# Design review: a minibinder against an actinomycete flavoprotein domain

The starting design is a 65-residue minibinder that lays a strand along a strand of its target and covers the neighbouring surfaces with two helices. The target is a flavoprotein domain-containing protein from Actinomycetes, possibly just one domain of it. All structures and binding outcomes here are computed, not measured.

Target sequence: MGEQRRLTLAVTGAGGTRMARYVLSALVRDERVGHVDLLVSEAGRTLIAHEFGGSQADDPVERLLGERHDKVAAYDPEDLTAPMVSGSYPTWGMVVVPCALGVVGRIAQGQANTLLERAADVCLKERRELVLCDARRPSTSSTCATWRRSPRPAPSCTR

Starting design: DLLWILALRRVPGGRYAPEIEFAESDEELARRVFALFDNPTPEPASPLTLEEVVEEVRRRMREAQ

Predicted structure:
Amino acid sequence: MGEQRRLTLAVTGAGGTRMARYVLSALVRDERVGHVDLLVSEAGRTLIAHEFGGSQADDPVERLLGERHDKVAAYDPEDLTAPMVSGSYPTWGMVVVPCALGVVGRIAQGQANTLLERAADVCLKERRELVLCDARRPSTSSTCATWRRSPRPAPSCTR
Amino acid sequence: DLLWILALRRVPGGRYAPEIEFAESDEELARRVFALFDNPTPEPASPLTLEEVVEEVRRRMREAQ
């Protein structure tokens, strides 16, 4: 029986969540990938709602893919008991998309306060590939929200 | 505008093997991400600290312009 690979995919609020959609879609279609653990930061959930509609409380898998998918499990960004924080949980590696380059610096300083940071730290300590991708801010996200949209209850509540 | 991709793997001695690539679109970026898992860069003769990796990415970005 061939062993299917597990990946951790992390999405930050550093803009460019369309990249996250492309990558997650590609991962679920790839026969070598058997499971994806999806970590979306609080800021990432907010940005997904701005770019794809709905609210930050919605399931990010459905927001990104348009449907649930058996390969994908999403985790609460505050759930520090999630399996990817343990080196004994086998993964092929981790992708962070989008990602600001400063995230690499914080990992270098040993910061592991969030689920994302802990998962990345474990990935490196286990000598797995950590892939970090550009965080360019999308040109249409925040400025287009009031410019062209019909009024709808976006999750614009004060934080 | 070019999108950077950094593949990073820890090697012996607490240092790192970086591979830095650029893509011209979100779609190309996704394709390159898979290639990086399939073809990891061999350990370099002079592996880097994470601080050195950050500086190398910044340098490469300036040169790509």
């Amino acid at each position: 029986m061939g062993e299917q690979r597990r990946l951790t995919l992390a999405v930050t609020g550093a803009g460019g969540t369309r990249m996250a959609r492309y990558v997650l879609s590609a991962l679920v279609r790839d026969e070598r990938v058997g499971h994806v653990d999806l970590l979306v930061s609080e800021a990432g959930r907010t940005l997904i709602a701005h770019e794809f509609g709905g609210s930050q409380a919605d399931d990010p898998v459905e927001r990104l893919l348009g449907e649930r998918h058996d390969k994908v499990a999403a985790y609460d960004p505050e759930d520090l008991t999630a399996p990817m924080v343990s080196g004994s949980y086998p993964t092929w590696g981790m992708v962070v998309v989008p990602c600001a380059l400063g995230v690499v610096g914080r990992i270098a300083q040993g910061q592991a306060n969030t689920l994302l940071e802990r998962a990345a730290d474990v990935c490196l300590k286990e000598r797995r590939e950590l892939v970090l991708c550009d965080a360019r801010r999308p040109s249409t996200s925040s400025t287009c929200a009031t410019w062209r949209r019909s009024p709808r209850p976006a999750p614009s509540c004060t934080r | 505008d070019l999108l950077w991709i950094l593949a990073l793997r820890r090697v012996p001695g607490g240092r790192y093997a970086p591979e830095i690539e650029f893509a011209e679109s979100d779609e190309e970026l996704a394709r390159r991400v898979f290639a990086l898992f399939d073809n990891p860069t061999p350990e370099p003769a002079s592996p880097l600290t994470l601080e050195e990796v950050v500086e190398e990415v910044r340098r490469r970005m300036r040169e790509a312009q």

In the binder's first strand, Trp4, Leu6 and Leu8 make backbone hydrogen bonds with target Asp134, Leu132 and Leu130, while Arg9 forms a salt bridge with target Glu129. The first helix runs from target Met19 towards Arg32 and sets binder Phe37 among target Leu7, Trp92, Gly93, Val95, Glu129 and Val131. The second helix covers target Leu101, Val104, Ile107 and Ala108.

Each variant is built on and compared with the incumbent, the best design so far.

## Variant 1

L2V + R9K + L29Y + D38V is predicted to weaken binding greatly. Binder Val38 gives up the salt bridge to target Arg32, whereas Lys9 preserves the one to Glu129. Binder Tyr29 still meets target Met19 and Cys133 and adds a hydrogen bond to the Asp134 backbone. Its larger ring may crowd the site, though no change is tested alone.

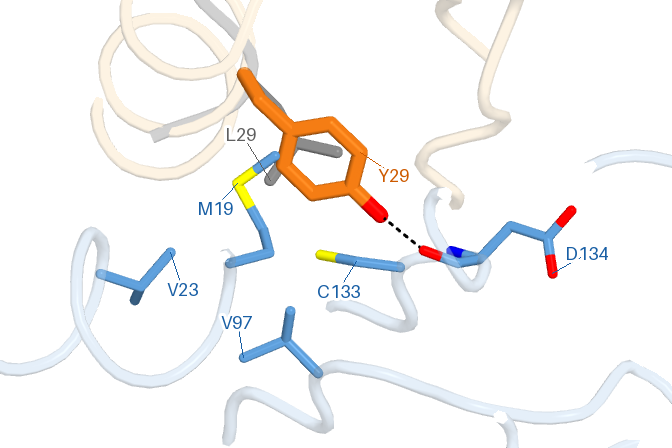
L29Y, with the old side chain in gray and the new in orange, near target Met19, Cys133 and Asp134 in blue. The close-ups each come from a single predicted structure, whose polar contacts are dashed; the text follows the consensus of the predictions, so the two can differ.

## Variant 2

With L2F + F34Y, predicted affinity falls sharply. Binder Phe2 gains contact with target Arg136. Binder Tyr34 hydrogen-bonds to the backbone of target Ala26 and Leu27 but loses phenylalanine's packing against Ala26. Accommodating the hydroxyl may unsettle the first helix.

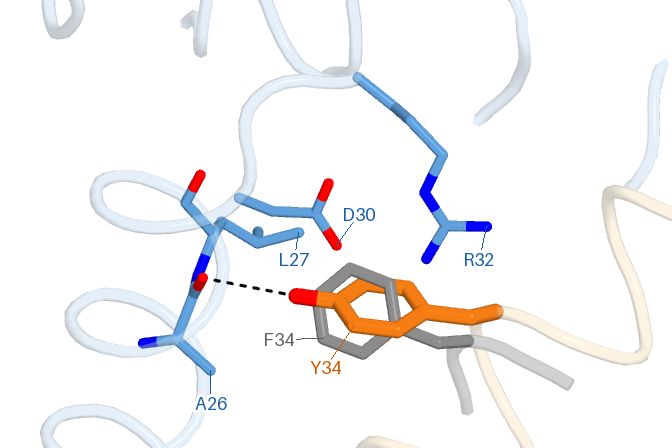
F34Y beside target Ala26, Leu27, Asp30 and Arg32.

## Variant 3

I5V + L8K makes the modelled interaction much weaker. The binder cannot be placed reliably, so its new contacts are unknown. Its Leu8 lies against target Leu124 in the incumbent, and a charged lysine probably suits that nonpolar neighbour poorly.

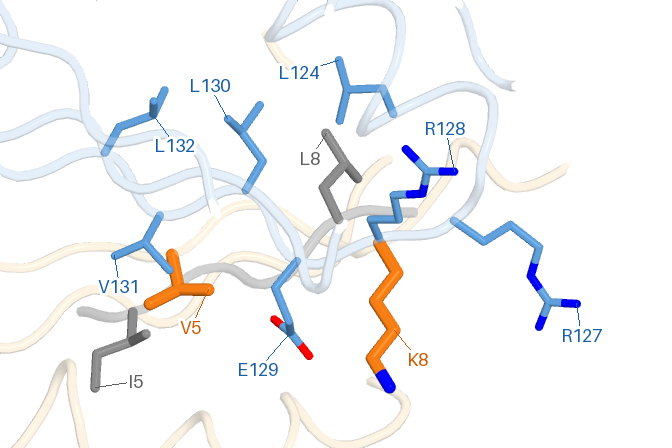
L8K and I5V with target Leu124 and the stretch from Arg127 to Leu132.

## Variant 4

Predicted affinity drops steeply with L6Y + L8M, again without a dependable pose. The incumbent's two leucines rest on target Leu132 and Leu124. A polar-tipped ring and a more flexible chain may fit there less well, but their effects cannot be separated.

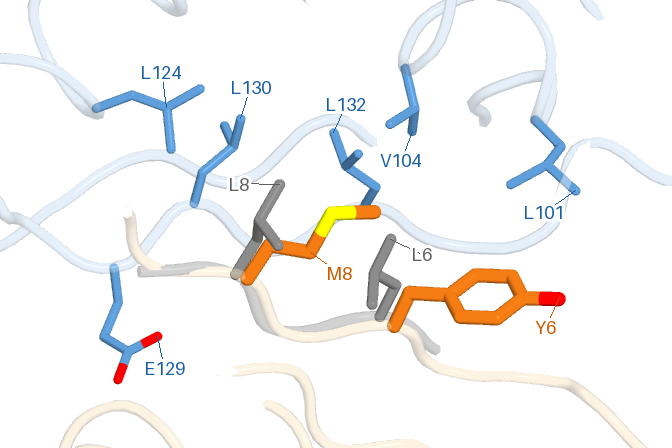
L8M and L6Y laid onto the earlier pose, near target Leu101, Leu124 and Leu132.

## Variant 5

D1Q + R10W is predicted to weaken binding severely. Binder Trp10 keeps arginine's contact with target Leu124 and also reaches Arg127. The pose shifts, bringing binder Glu19 and Ile20 against target Arg148 and Trp147, so the extra contacts may reflect displacement more than a closer fit.

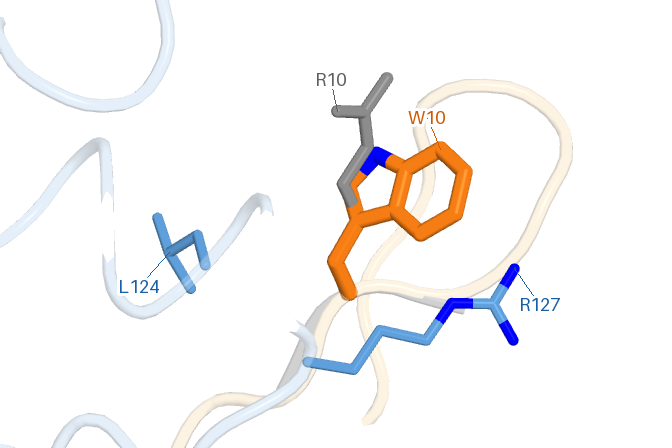
R10W near target Leu124 and Arg127, with the old binder laid onto the new pose.

## Variant 6

Under R10E + Y16L + D26E + V54L, the modelled interaction gets weaker. Binder Leu16 loses tyrosine's contact with target Leu124, and binder Glu26 trades packing against target Tyr22 for a salt bridge to Arg137. The new charge pair apparently does not offset the losses.

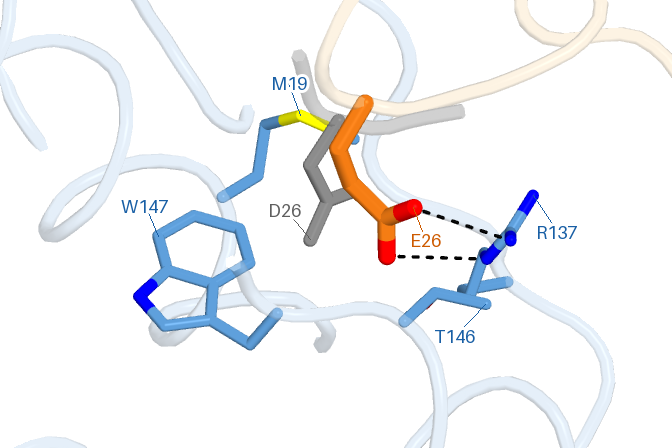
D26E near target Met19 and Arg137, with the old binder laid onto the new pose.

## Variant 7

P18F + V57A raises predicted affinity and becomes the incumbent. Binder position 18 has no lasting target contact before or after, and Ala57 still touches target Leu101. The gains lie in the first strand, where binder Ile5 meets target Cys133 and binder Leu8 meets target Val104 and Leu130. One or both changes may indirectly help that strand settle.

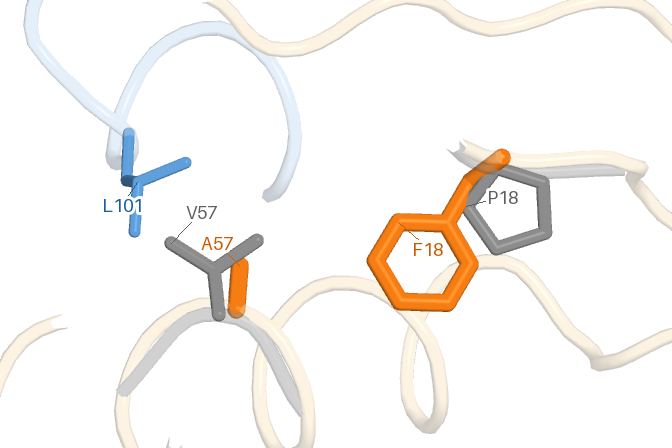
V57A and P18F, shown with target Leu101.

## Variant 8

With R9P + P40Y, the modelled interaction gets far weaker, and no trustworthy pose emerges. Replacing binder Arg9 removes the side chain that touches target Arg127 and pairs with Glu129. Proline also restricts the backbone and lacks an amide hydrogen, so it may distort the strand.

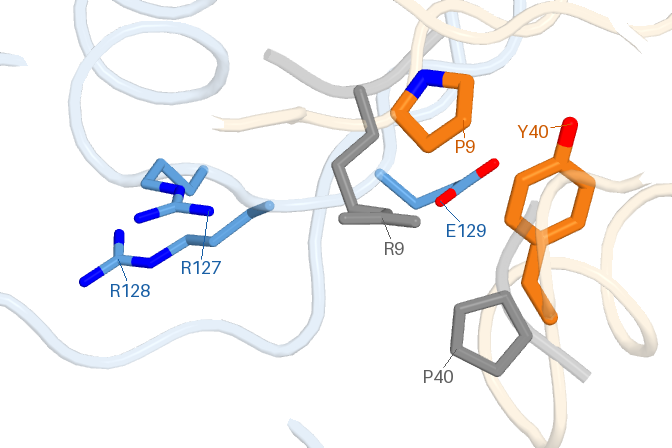
R9P and P40Y laid onto the earlier pose, beside target Arg127, Arg128 and Glu129.

## Variant 9

L6F + D38Q leaves predicted affinity about level and is not kept. Binder Phe6 retains its backbone bond and packing with target Leu132 and adds Leu101. Binder Gln38 exchanges salt bridges to target Arg5 and Arg32 for contact with Trp92. Either those bridges contribute little or the added packing compensates.

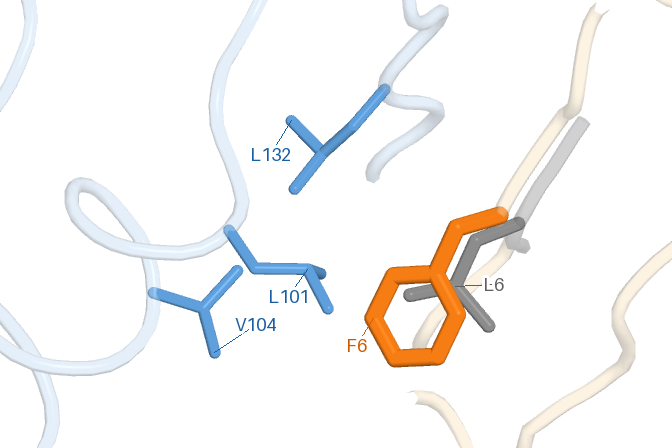
L6F among target Leu101, Val104 and Leu132.

## Variant 10

L6I + L8A is predicted to weaken binding. Both backbone bonds survive, but binder Ala8 loses the packing against target Val104 and Leu130, and the Ile6 side chain moves from target Leu132 to Leu101. Strand pairing appears to need support from well-fitted side chains.

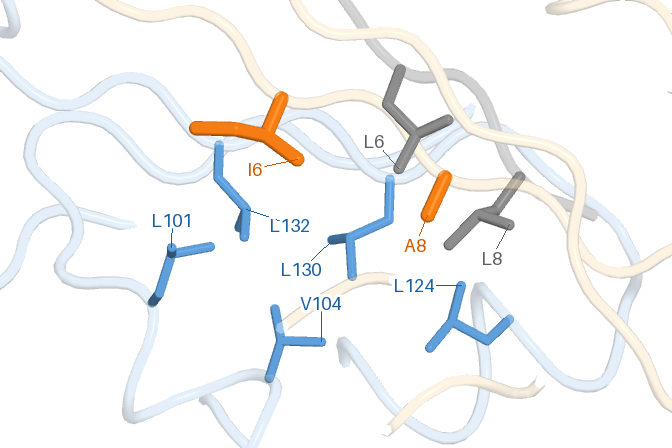
L8A and L6I with target Leu101, Val104, Leu130 and Leu132.

## Variant 11

The modelled interaction gets stronger with P12E + E43D, and both changes carry forward. Binder Glu12 only grazes target Arg127, which proline rests against, and binder position 43 stays out of contact. Attraction between glutamate and arginine is plausible, but the contacts do not clearly explain the gain.

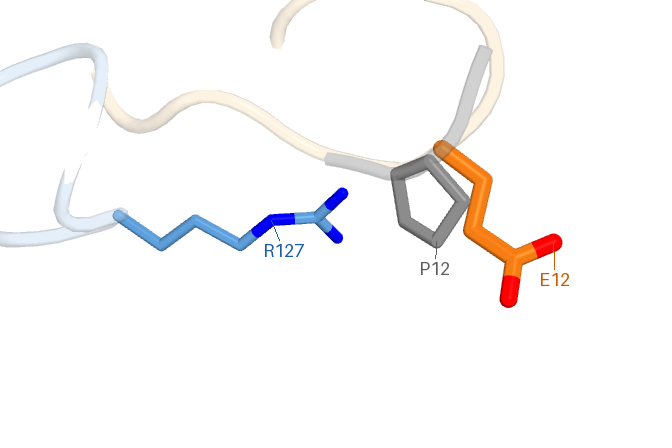
P12E beside target Arg127.

## Variant 12

Predicted affinity falls with L8H + D26M + R58M + R62D. Binder His8 adds a hydrogen bond to the backbone of target Leu130, and both methionines keep their predecessors' partners. However, the binder's Trp4, Ala30 and Val33 lose packing against target Leu101, Val23 and Val131, respectively. Placing polar histidine among leucines may cost more than its bond returns.

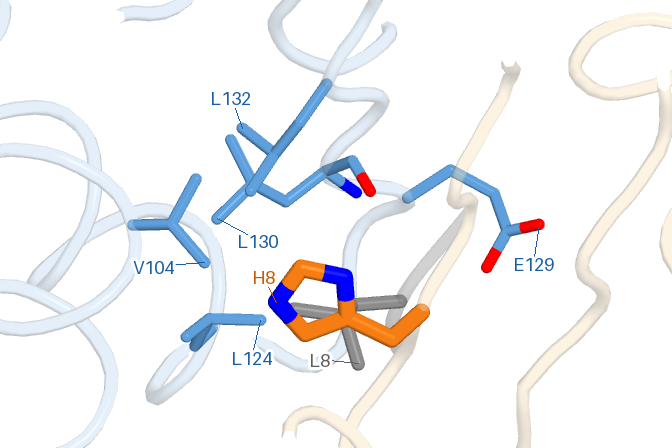
L8H among target Leu124, Leu130 and Leu132.

## Variant 13

D1G + V11T + F37H + Q65H sharply lowers predicted affinity. Only position 37 is deeply engaged, making it the likeliest cause. Binder His37 hydrogen-bonds to target Arg5 but loses phenylalanine's contacts with Gly93, Val95, Glu129 and Val131, probably leaving this largely nonpolar pocket underfilled.

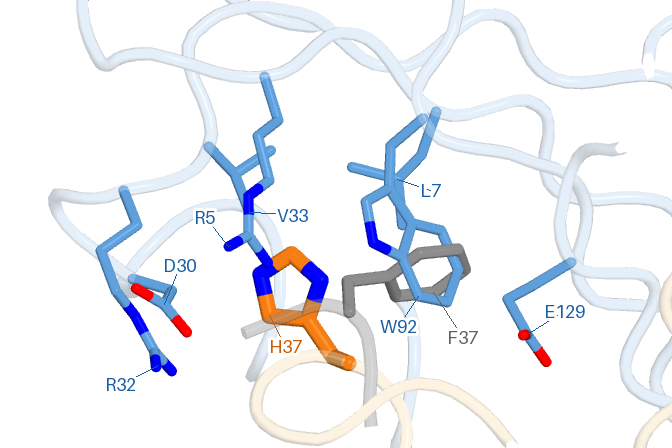
F37H near target Arg5, Leu7, Trp92 and Glu129.

## Variant 14

W4N + A7I makes little difference to predicted binding, so the incumbent stays. Binder Asn4 sheds tryptophan's broad packing but keeps the backbone bond to target Asp134, while binder Ile7 settles against target Val131. The large ring may be dispensable, or isoleucine may make up for it.

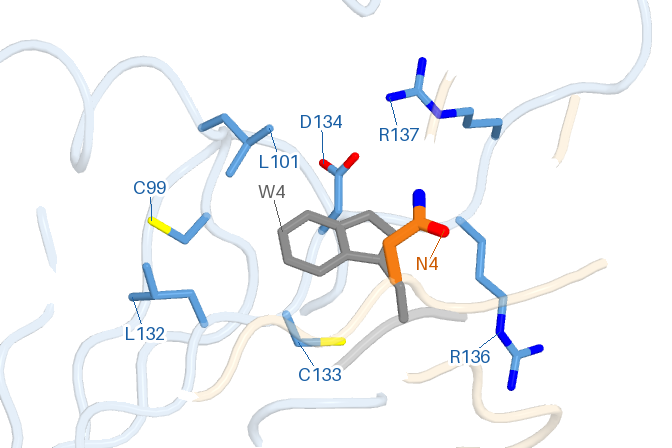
W4N with target Leu101, Leu132, Cys133 and Asp134.

## Variant 15

With D26I + F34Q + F37W + Q65N, predicted affinity holds roughly steady, and nothing carries forward. Binder Gln34 swaps its packing for a hydrogen bond to target Asp30. Binder Trp37 leaves target Val95 and Val131 but keeps Leu7 and Trp92 and spreads onto Leu27, Arg32 and Val33. It may compensate by covering the surface that binder Phe34 vacates.

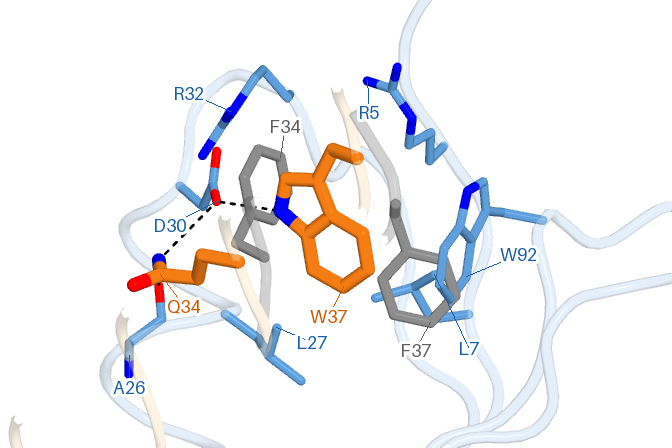
F37W and F34Q near target Leu7, Leu27, Asp30, Arg32 and Trp92.

## Variant 16

L6P + P40E greatly weakens the modelled interaction and leaves the binder's placement uncertain. Binder Leu6 normally pairs with the backbone of target Leu132. Proline cannot donate a backbone hydrogen bond, so it probably breaks the middle of the strand pairing.

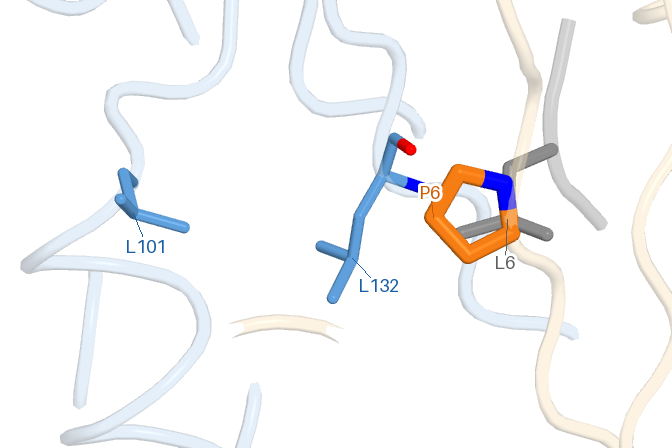
L6P with target Leu101 and Leu132.

## Variant 17

E27I + F37Y lowers predicted affinity. Binder Ile27 loosens the contact with target Tyr22. Binder Tyr37 bonds to the backbone of target Arg32 and leaves Val95 and Val131, suggesting that the hydroxyl's need for a partner draws the ring away from them.

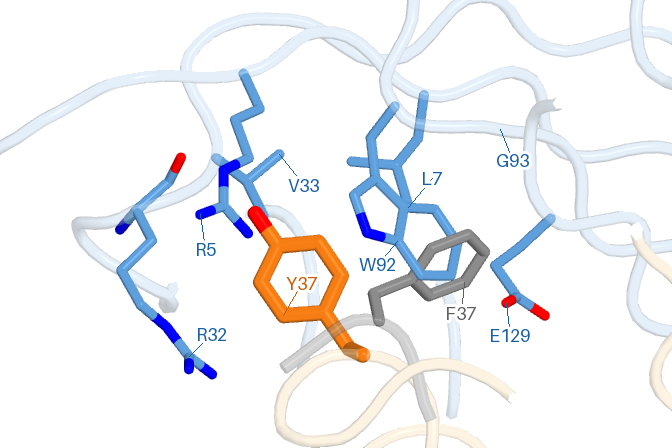
F37Y near target Arg5, Leu7, Arg32 and Trp92.

## Variant 18

A7V + F37N is predicted to weaken binding. Binder Val7 gains packing against target Val131, but Asn37 replaces all of phenylalanine's packing with hydrogen bonds to target Arg5 and Asp30. Polar bonds again seem a poor substitute for nonpolar coverage here.

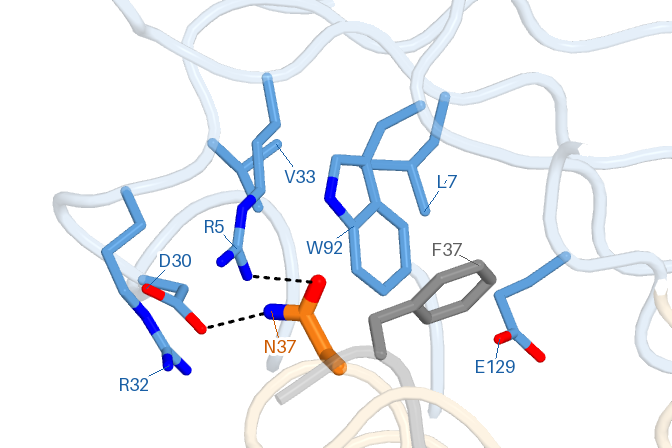
F37N near target Arg5, Leu7, Asp30 and Trp92.

## Variant 19

Predicted affinity rises with I20V + S46N + R60Q + M61I, which becomes the incumbent. Of these binder positions, only 61 contacts the target: methionine rests on Leu101, whereas isoleucine lies against Arg136 and bonds to it through its own backbone. The backbone of binder Ala64 also bonds to target Arg136. This anchoring may explain the gain, though M61I is not tested alone.

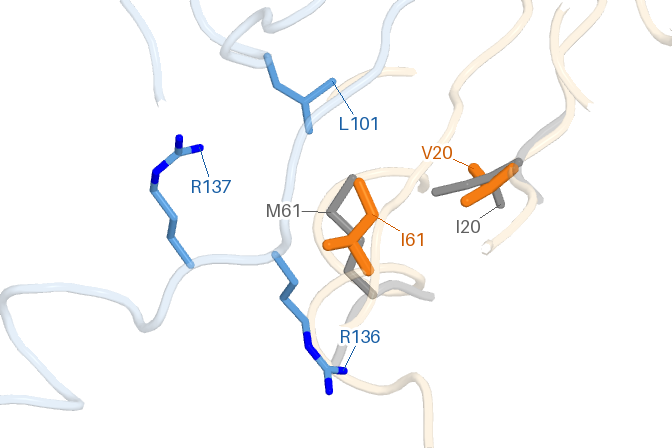
M61I and I20V with target Leu101, Arg136 and Arg137.

## The best design and what the target favors

Variant 19 is the best overall, with predicted binding far stronger than the starting design's and a confidently modelled interface. It carries P12E + P18F + I20V + E43D + S46N + V57A + R60Q + M61I.

Final design: DLLWILALRRVEGGRYAFEVEFAESDEELARRVFALFDNPTPDPANPLTLEEVVEEARRQIREAQ

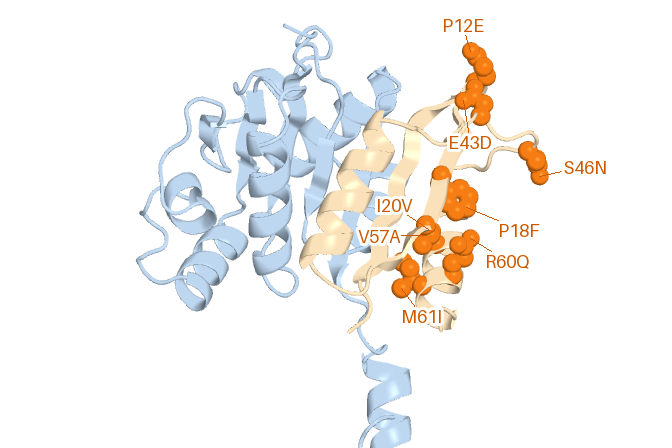
The final complex, with the target in pale blue, the binder in pale orange and side chains that differ from the start as orange spheres.

The predictions favor an unbroken binder strand whose positions 4, 6 and 8 pair with target Asp134, Leu132 and Leu130. Leucine does best at 8, and leucine or possibly phenylalanine suits 6, while tryptophan at 4 may be replaceable. Complementary charges follow, with binder Arg9 and Glu12 bridging to target Glu129 and Arg127 in the final model.

On the binder's first helix, the predictions favor large nonpolar rings: Phe34 over target Leu27, and Phe37 in the pocket around target Leu7, Trp92 and Val95. Tryptophan at 37 breaks even alongside other changes. On the second helix, binder Leu50 and Val54 supply nonpolar cover for target Val104, and the chain's end holds target Arg136.

The predictions argue against proline at binder positions 6 and 9, small or polar side chains at 8, and histidine, asparagine or tyrosine at 37, although each comes with other changes. Hydrogen bonds gained at the expense of core packing bring no predicted benefit, and every improvement leaves the central contact residues intact while altering those around them.